Changing a minibinder against a GNAT family acetyltransferase

The target is a GNAT family acetyltransferase from Enterobacteriaceae, possibly a single domain of the protein: MSTITIFPTSPYDKTCLQLQDELSATLQQITGSSGRASFDTSAWGERDIFLLACNNNIAVGCGALREVSAEIGEIKRLYARPETRGVGAQLLQALERHALSHGFKTLWLETRKINQRAVAFYLRNGYQICENYGRYAGRPEAVCFEKRLPER

The starting design is a 90-residue minibinder: MSEDDMFAIYLRMKREMAEQKGISFSEYLAKYLENAIDRGLLTNDEEDKRFVKKKSPNLTDPDPKVLRRLIRIRRKVYRAFLRRLRRGRR

Predicted starting complex, target first:
């Protein structure tokens, strides 16, 4: 059985940049937008996190959480290589565990409506559609999700 | 890759973030760890908690021994997070 190790690391690490490039290429093909512009790491704070998932030292996925406010975090750059199983869900759960332990109450994310695999994935993982927030307000191609984290 | 290697990569990024914000790395770590204690992320070492809760004017001009201890404590929090991920996968 493959062992998936998930750990915090730098989004600027070469391996992490490669995974982000793969995600950007995939999103560009599916939606016409790479999603790269909405992910700015220059102002990362103490509660922001970038996770890498490896299978026996081979990178298989990544994901990030960024602070929006005191109680709200946003999931960005969630990606699992296509030949993997369950890596995306494990990364999402790790991001949620990080969020809960760092004082976040609600997680937000956006994906494009046309990206039906992502939509189904977040619904399966307990996210609910919410009003488009921030830069996504007034953008009909976007669908925004929220999940309330359990009380500690 | 060892947990120490993973932590070193992670810590280097956090040091760069502190530089970008114009605060010392000691100050950055101390602030994180105070919040971590309040959130229950450092539970098993009362001397470490007391060390962190003691706010020092010299965090802007840090003693290397203070920085080394803050890093050691930060690593304990990092390792605890990794252990929770392994346990929670079930």
């Amino acid at each position: 059985m493959s062992t998936i190790t998930i750990f915090p690391t730098s989004p600027y690490d070469k391996t992490c940049l490669q995974l982000q490039d793969e995600l950007s290429a995939t999103l560009q093909q599916i939606t016409g937008s790479s999603g790269r512009a909405s992910f700015d790491t220059s102002a990362w704070g103490e509660r922001d996190i970038f996770l890498l998932a490896c299978n026996n030292n081979i990178a298989v996925g990544c994901g990030a959480l960024r602070e929006v406010s005191a109680e709200i975090g946003e999931i960005k750059r969630l990606y699992a290589r296509p030949e993997t199983r369950g890596v995306g869900a494990q990364l999402l759960q790790a991001l949620e565990r990080h969020a809960l332990s760092h004082g976040f109450k609600t997680l937000w994310l956006e994906t494009r409506k046309i990206n039906q695999r992502a939509v189904a994935f977040y619904l399966r993982n307990g996210y609910q559609i919410c009003e488009n927030y921030g830069r996504y307000a007034g953008r009909p191609e976007a669908v925004c999700f929220e999940k309330r984290l359990p009380e500690r | 890759m060892s947990e120490d290697d993973m932590f070193a990569i992670y810590l280097r990024m956090k040091r760069e973030m502190a530089e970008q914000k114009g605060i010392s790395f000691s100050e950055y770590l101390a602030k994180y760890l105070e919040n971590a204690i309040d959130r229950g992320l450092l539970t098993n070492d009362e001397e470490d908690k007391r060390f962190v809760k003691k706010k020092s004017p010299n965090l802007t001009d840090p003693d290397p021994k203070v920085l080394r201890r803050l890093i050691r404590i930060r690593r304990k929090v990092y390792r605890a997070f990794l252990r929770r991920l392994r346990r929670g996968r079930r």

All structures here are predicted, and every binding outcome is computed from them rather than measured.

The first design changes M to L at position 6, and is predicted to have much lower affinity than the start. The binder's M6, in helix 1, packs against the target's F7. With leucine there is no reliable model of the complex, perhaps because a branched side chain cannot follow the aromatic ring as flexible methionine does. The start remains the running best.

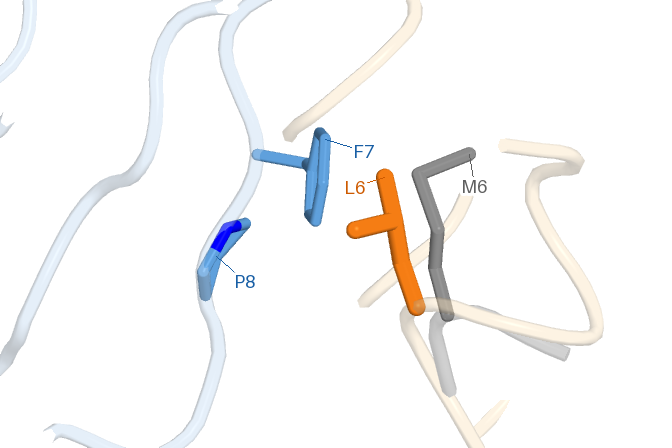
M to L at position 6, laid onto the earlier pose near F7 and P8, with the old side chain gray, the new one orange and target residues blue. Each close-up shows one of several predicted models, with close polar atoms joined by dashes; some don't hold up in repeat predictions, and the text doesn't count them.

The next design pairs Y to S at position 28 with R to K at position 39. Predicted binding is far weaker. In helix 2, Y28 rests on the target's E46, while R39 packs against the target's H102 and hydrogen bonds to its backbone. Serine loses the ring and lysine the guanidinium group, and either could explain why no convincing pose emerges.

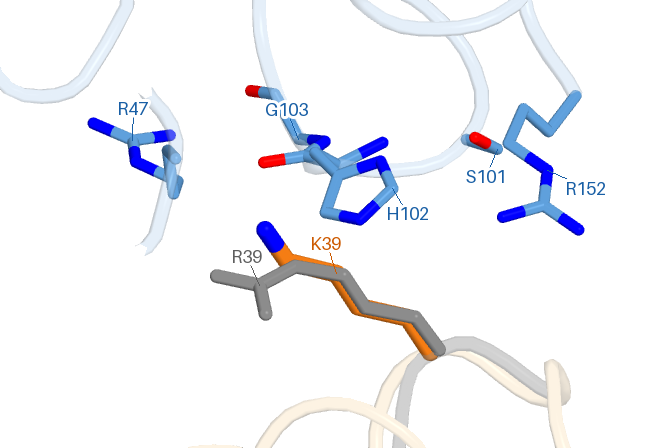
R to K at position 39, laid onto the earlier pose near the target's R47, H102 and R152.

Combining K to E at position 21 with R to L at position 39 brings a large predicted loss of binding. The binder's K21 only grazes the target's W44 and G45. Leucine would relieve the like-charge pairing of R39 with the target's R47, but its side chain cannot hydrogen bond to H102. The complex is too uncertain to interpret, and the two changes cannot be separated.

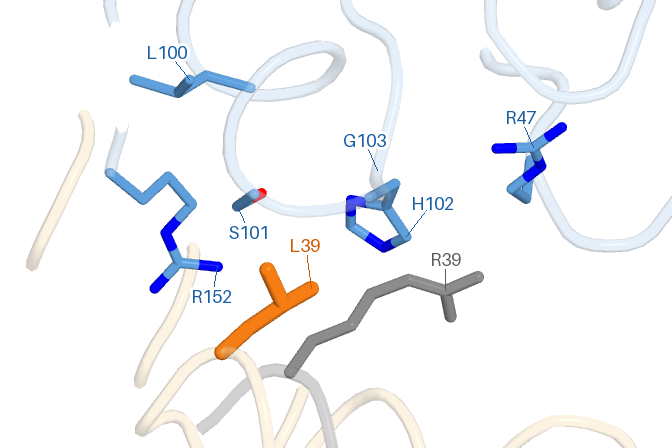
R to L at position 39, laid onto the earlier pose near the target's R47, H102 and R152.

The calculations indicate that I to L at position 9 strongly disfavors complex formation. I9, in helix 1, makes only glancing contact with the target's T9 and S10, yet its isomer leaves the binder without a dependable pose. The contacts do not explain this.

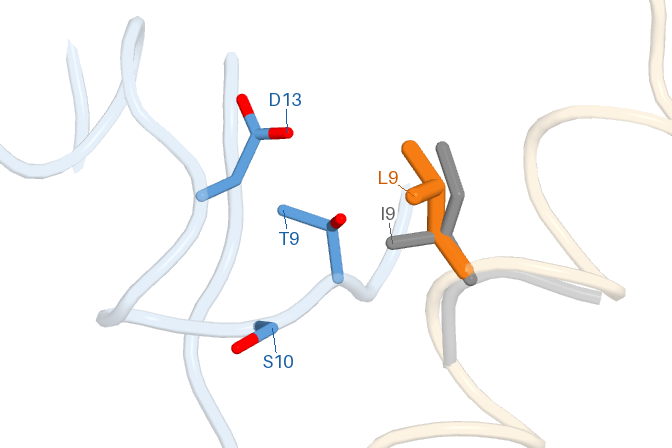
I to L at position 9, with the target's T9, S10 and D13.

Changing R to I at position 84 is expected to weaken binding greatly. R84, in helix 4, just brushes the target's R97, so removing its charge might seem harmless, but the variant cannot be placed with confidence. A β-branched, hydrophobic residue may suit this spot on the helix poorly.

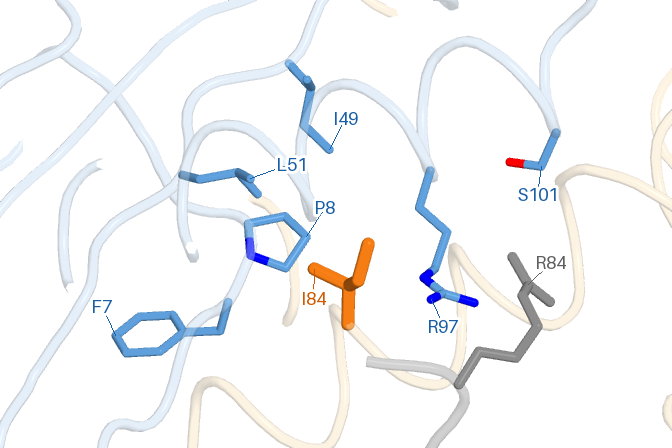
R to I at position 84, laid onto the earlier pose, with target residues including R97 and S101.

For M to L at position 17, the prediction is enhanced binding. Methionine in helix 1 packs on the target's W44 and G45, whereas leucine keeps only W44. A hydrophobic side chain with fewer rotatable bonds may settle against the indole ring at less cost. This design becomes the running best.

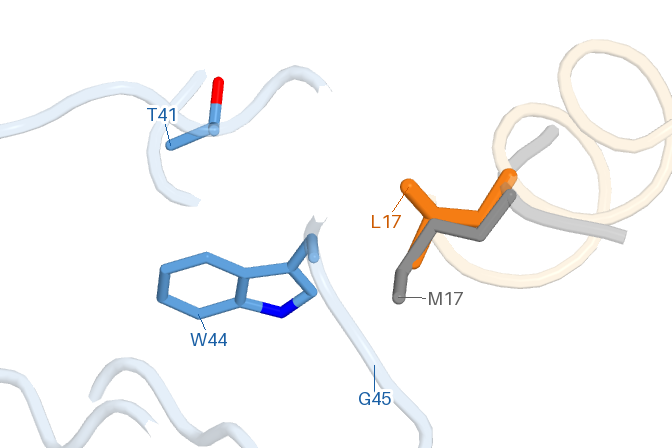
M to L at position 17, with the target's T41, W44 and G45.

The design with Y to D at position 10 has sharply lower computed affinity. The binder's Y10 lies against the target's P8 and T9, and aromatic rings pack well on proline. Short, charged aspartate probably cannot cover that surface, and no credible pose results.

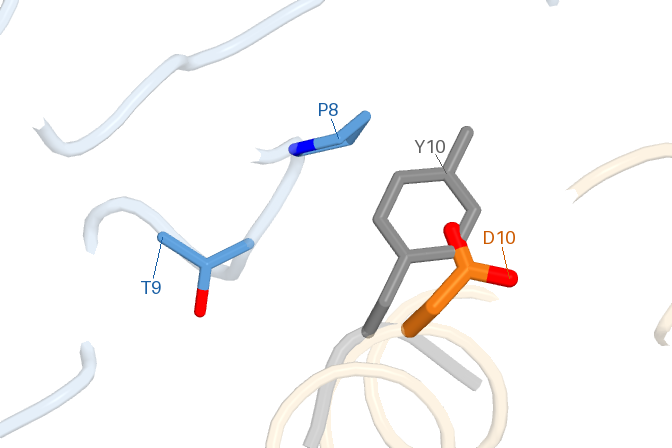
Y to D at position 10, laid onto the earlier pose near the target's P8 and T9.

After F to W at position 81, modelled binding is much weaker. From helix 4, F81 reaches among the target's P8, I49 and H98. The tryptophan variant has no trustworthy placement, which suggests that this space takes a phenyl ring but not the larger indole.

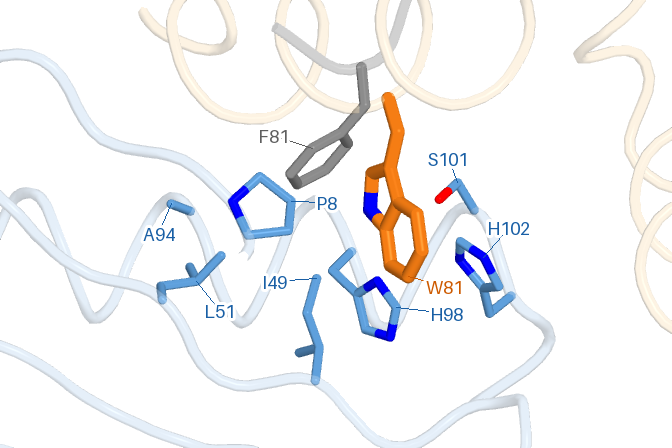
F to W at position 81, laid onto the earlier pose, with target residues including P8, I49, L51 and H98.

The predicted outcome of M to Q at position 13 is a steep loss of binding. In the running best, M13 packs on the target's S10, close to P11 and W44. Glutamine is similar in length but ends in a polar amide, likely a poor match for those rings, and the binder's position becomes uncertain.

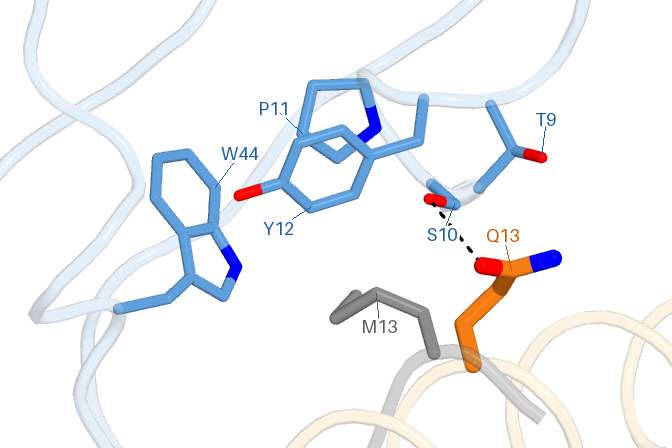
M to Q at position 13, with the target's S10, P11, Y12 and W44.

By calculation, L to M at position 41 heavily disfavors the complex. L41 sits in a binder loop and leans on the target's H102. Methionine is also hydrophobic, yet gives no reliable pose. Leucine's shape may matter to the loop, though the contacts offer no clear reason.

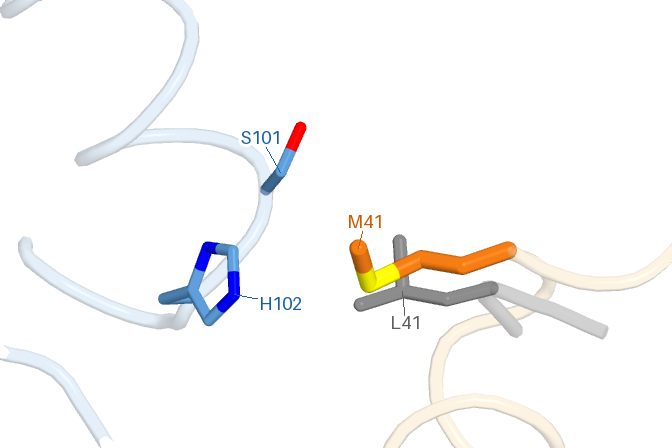
L to M at position 41, with the target's S101 and H102.

Changing L to M at position 85 is predicted to weaken binding. Leucine in helix 4 packs on the target's I6 and A94. Methionine keeps A94 but trades I6 for R97, while the binder's F81 shifts from the target's H98 to L51. The longer side chain may be drawing this position away from a useful hydrophobic contact with I6.

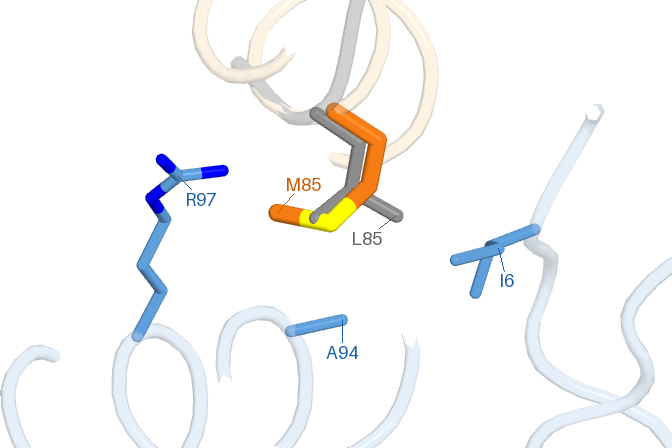
L to M at position 85, with the target's I6, A94 and R97.

With V in place of L at position 82, the predicted call is stronger binding. Both side chains pack on the target's F7, but in the valine design the binder's E3 also meets F7, and F81 gains the target's L51. The smaller residue may let the binder sit closer to these strands. The change joins L17 in the running best.

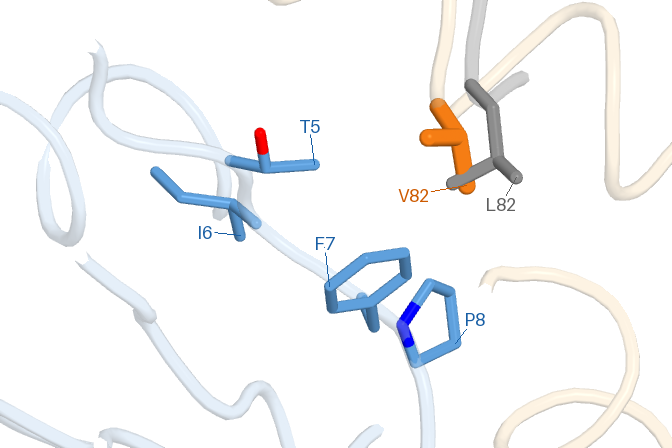
L to V at position 82, with the target's T5, I6, F7 and P8.

The design with K to W at position 14 is predicted to lose a great deal of affinity. K14, in helix 1, lightly touches the target's G45, E46 and D48, and the tryptophan version has no well-defined pose. Lysine's charge plausibly complements this acidic loop, where a bulky neutral ring could crowd it.

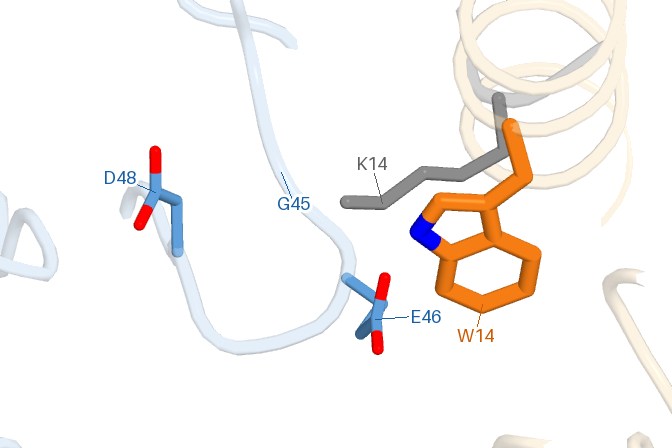
K to W at position 14, with the target's G45, E46 and D48.

After L to A at position 85, computed binding is stronger. Leucine in the running best touches the target's I6, A94 and R97, and alanine keeps only I6. The binder's Y32 also loses its hydrogen bond to the target's H102. Taken with the methionine result, this suggests that meeting I6 without extra bulk matters more than reaching the target's helix. A85 is carried forward.

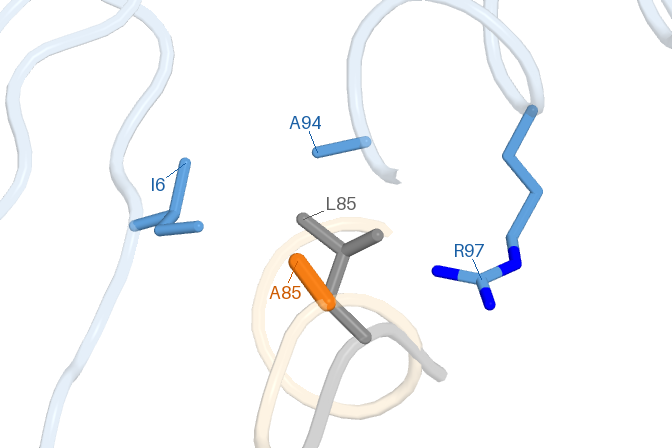
L to A at position 85, with the target's I6, A94 and R97.

Making L to Y at position 17 together with Y to A at position 78 gives a large predicted loss of binding. L17 packs on the target's W44, while Y78, in helix 4, packs on the target's P8 and hydrogen bonds to its backbone. No firm pose survives. Tyrosine could be too large beside W44, and alanine can replace neither role of Y78, so either may be responsible.

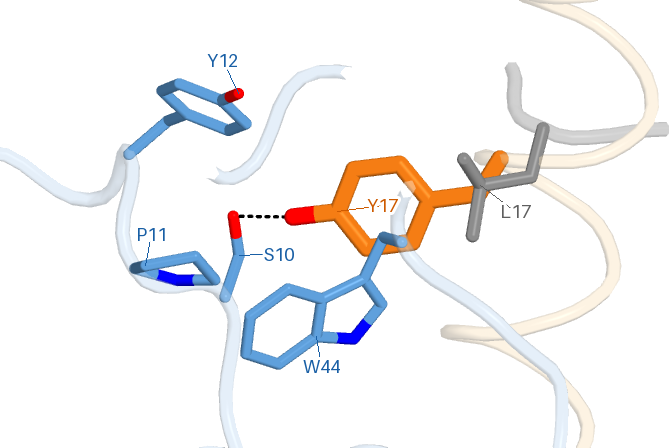
L to Y at position 17, with the target's S10, P11, Y12 and W44.

The calculations indicate that M to F at position 13, with N to D at position 35, favors complex formation. Phenylalanine keeps methionine's contacts with the target's S10 and W44 and adds P11 and Y12. In helix 2, N35 skims the target's E46, while D35 has no lasting contact. Elsewhere, the binder's M6 gains the target's T9 and L52, R39 regains its hydrogen bond to H102, and M1 loses the target's C54. A nonpolar ring among rings is an appealing explanation that also fits the glutamine result, but neither change is tested alone. Both enter the running best.

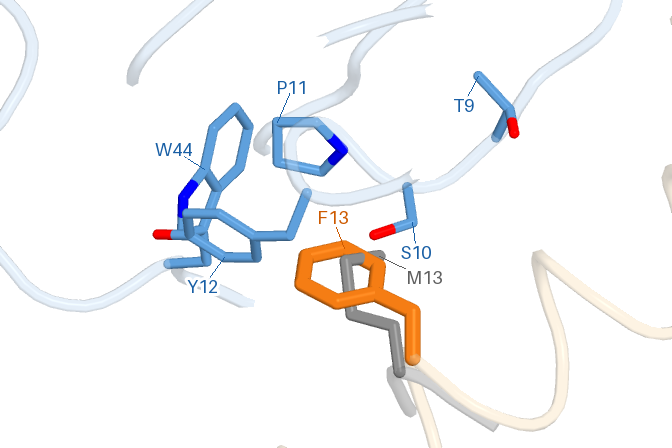
M to F at position 13, with the target's S10, P11, Y12 and W44.

Together, E to Q at position 3 and Y to L at position 78 are expected to weaken binding severely. Q3 packs on the target's F7 as E3 does, but L78 loses the hydrogen bond to the target's P8 and hardly reaches that residue. The binder's K14 gains a hydrogen bond to the backbone of the target's D48, while M1 loses its bond to the target's N57 and F81 its packing on I49. The missing tyrosine is the likelier cause, though the pairing leaves that unproven.

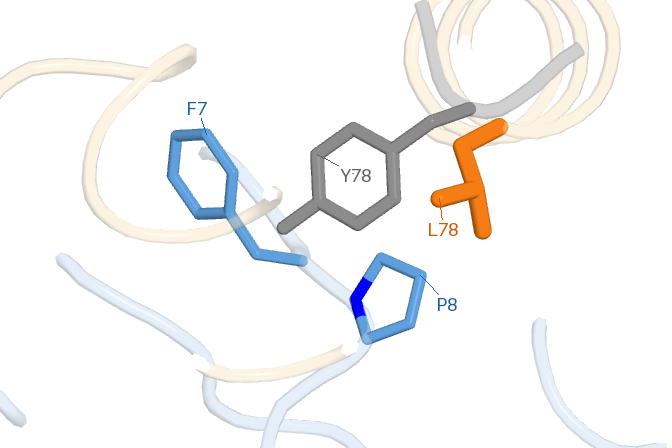
Y to L at position 78, with the target's F7 and P8.

For Q to R at position 20, the prediction is essentially unchanged binding. Q20, in helix 1, has no consistent contact with the target, and arginine only skims the target's Y12. The position seems too peripheral for this change to matter, and the running best stands.

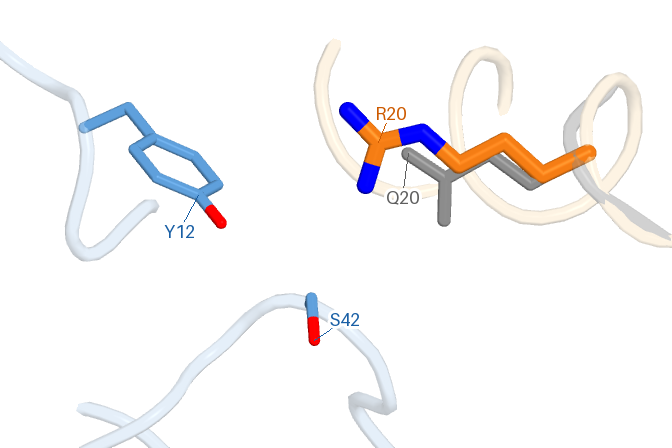
Q to R at position 20, with the target's Y12 and S42.

The best design overall carries F13, L17, D35, V82 and A85. It has a confidently modelled interface and is predicted to bind far better than the start.

Its sequence is: MSEDDMFAIYLRFKRELAEQKGISFSEYLAKYLEDAIDRGLLTNDEEDKRFVKKKSPNLTDPDPKVLRRLIRIRRKVYRAFVRRARRGRR

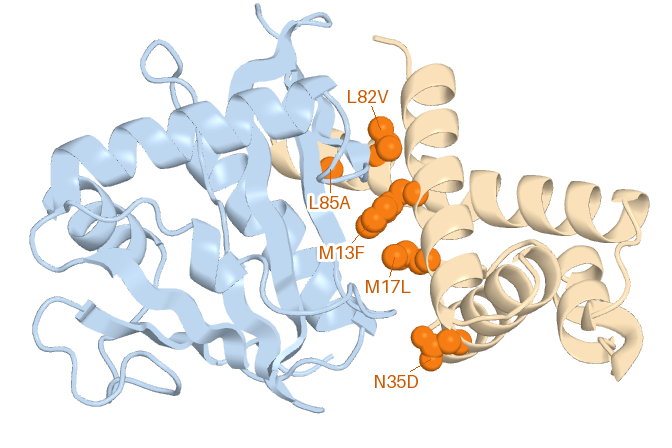
The final complex, with the target pale blue, the binder pale orange and side chains that differ from the start as orange spheres.

The predictions favor a binder that covers the target from T5 to Y12, along with W44, I49 and L51, using closely fitted, mostly hydrophobic side chains. In helix 1, that means flexible methionine at position 6 against F7, tyrosine at 10 on P8 and T9, a nonpolar residue such as phenylalanine at 13 by P11 and Y12, and leucine at 17 on W44. In helix 4, it means phenylalanine at 81 among P8, I49 and L51, with small residues beside it: valine at 82 on F7 and alanine at 85 on I6. The binder's Y78 and R39, which hydrogen bond to the backbone of the target's P8 and H102 respectively, also look worth keeping, although they are only ever replaced alongside other changes.

The predictions disfavor aspartate at position 10, glutamine at 13, tryptophan at 14 or 81, and a long side chain at 85. They also warn against assuming that a conservative swap or a lightly touching position is safe, since replacing the binder's M6, I9, L41 or R84 is in each case computed to cost a great deal of binding.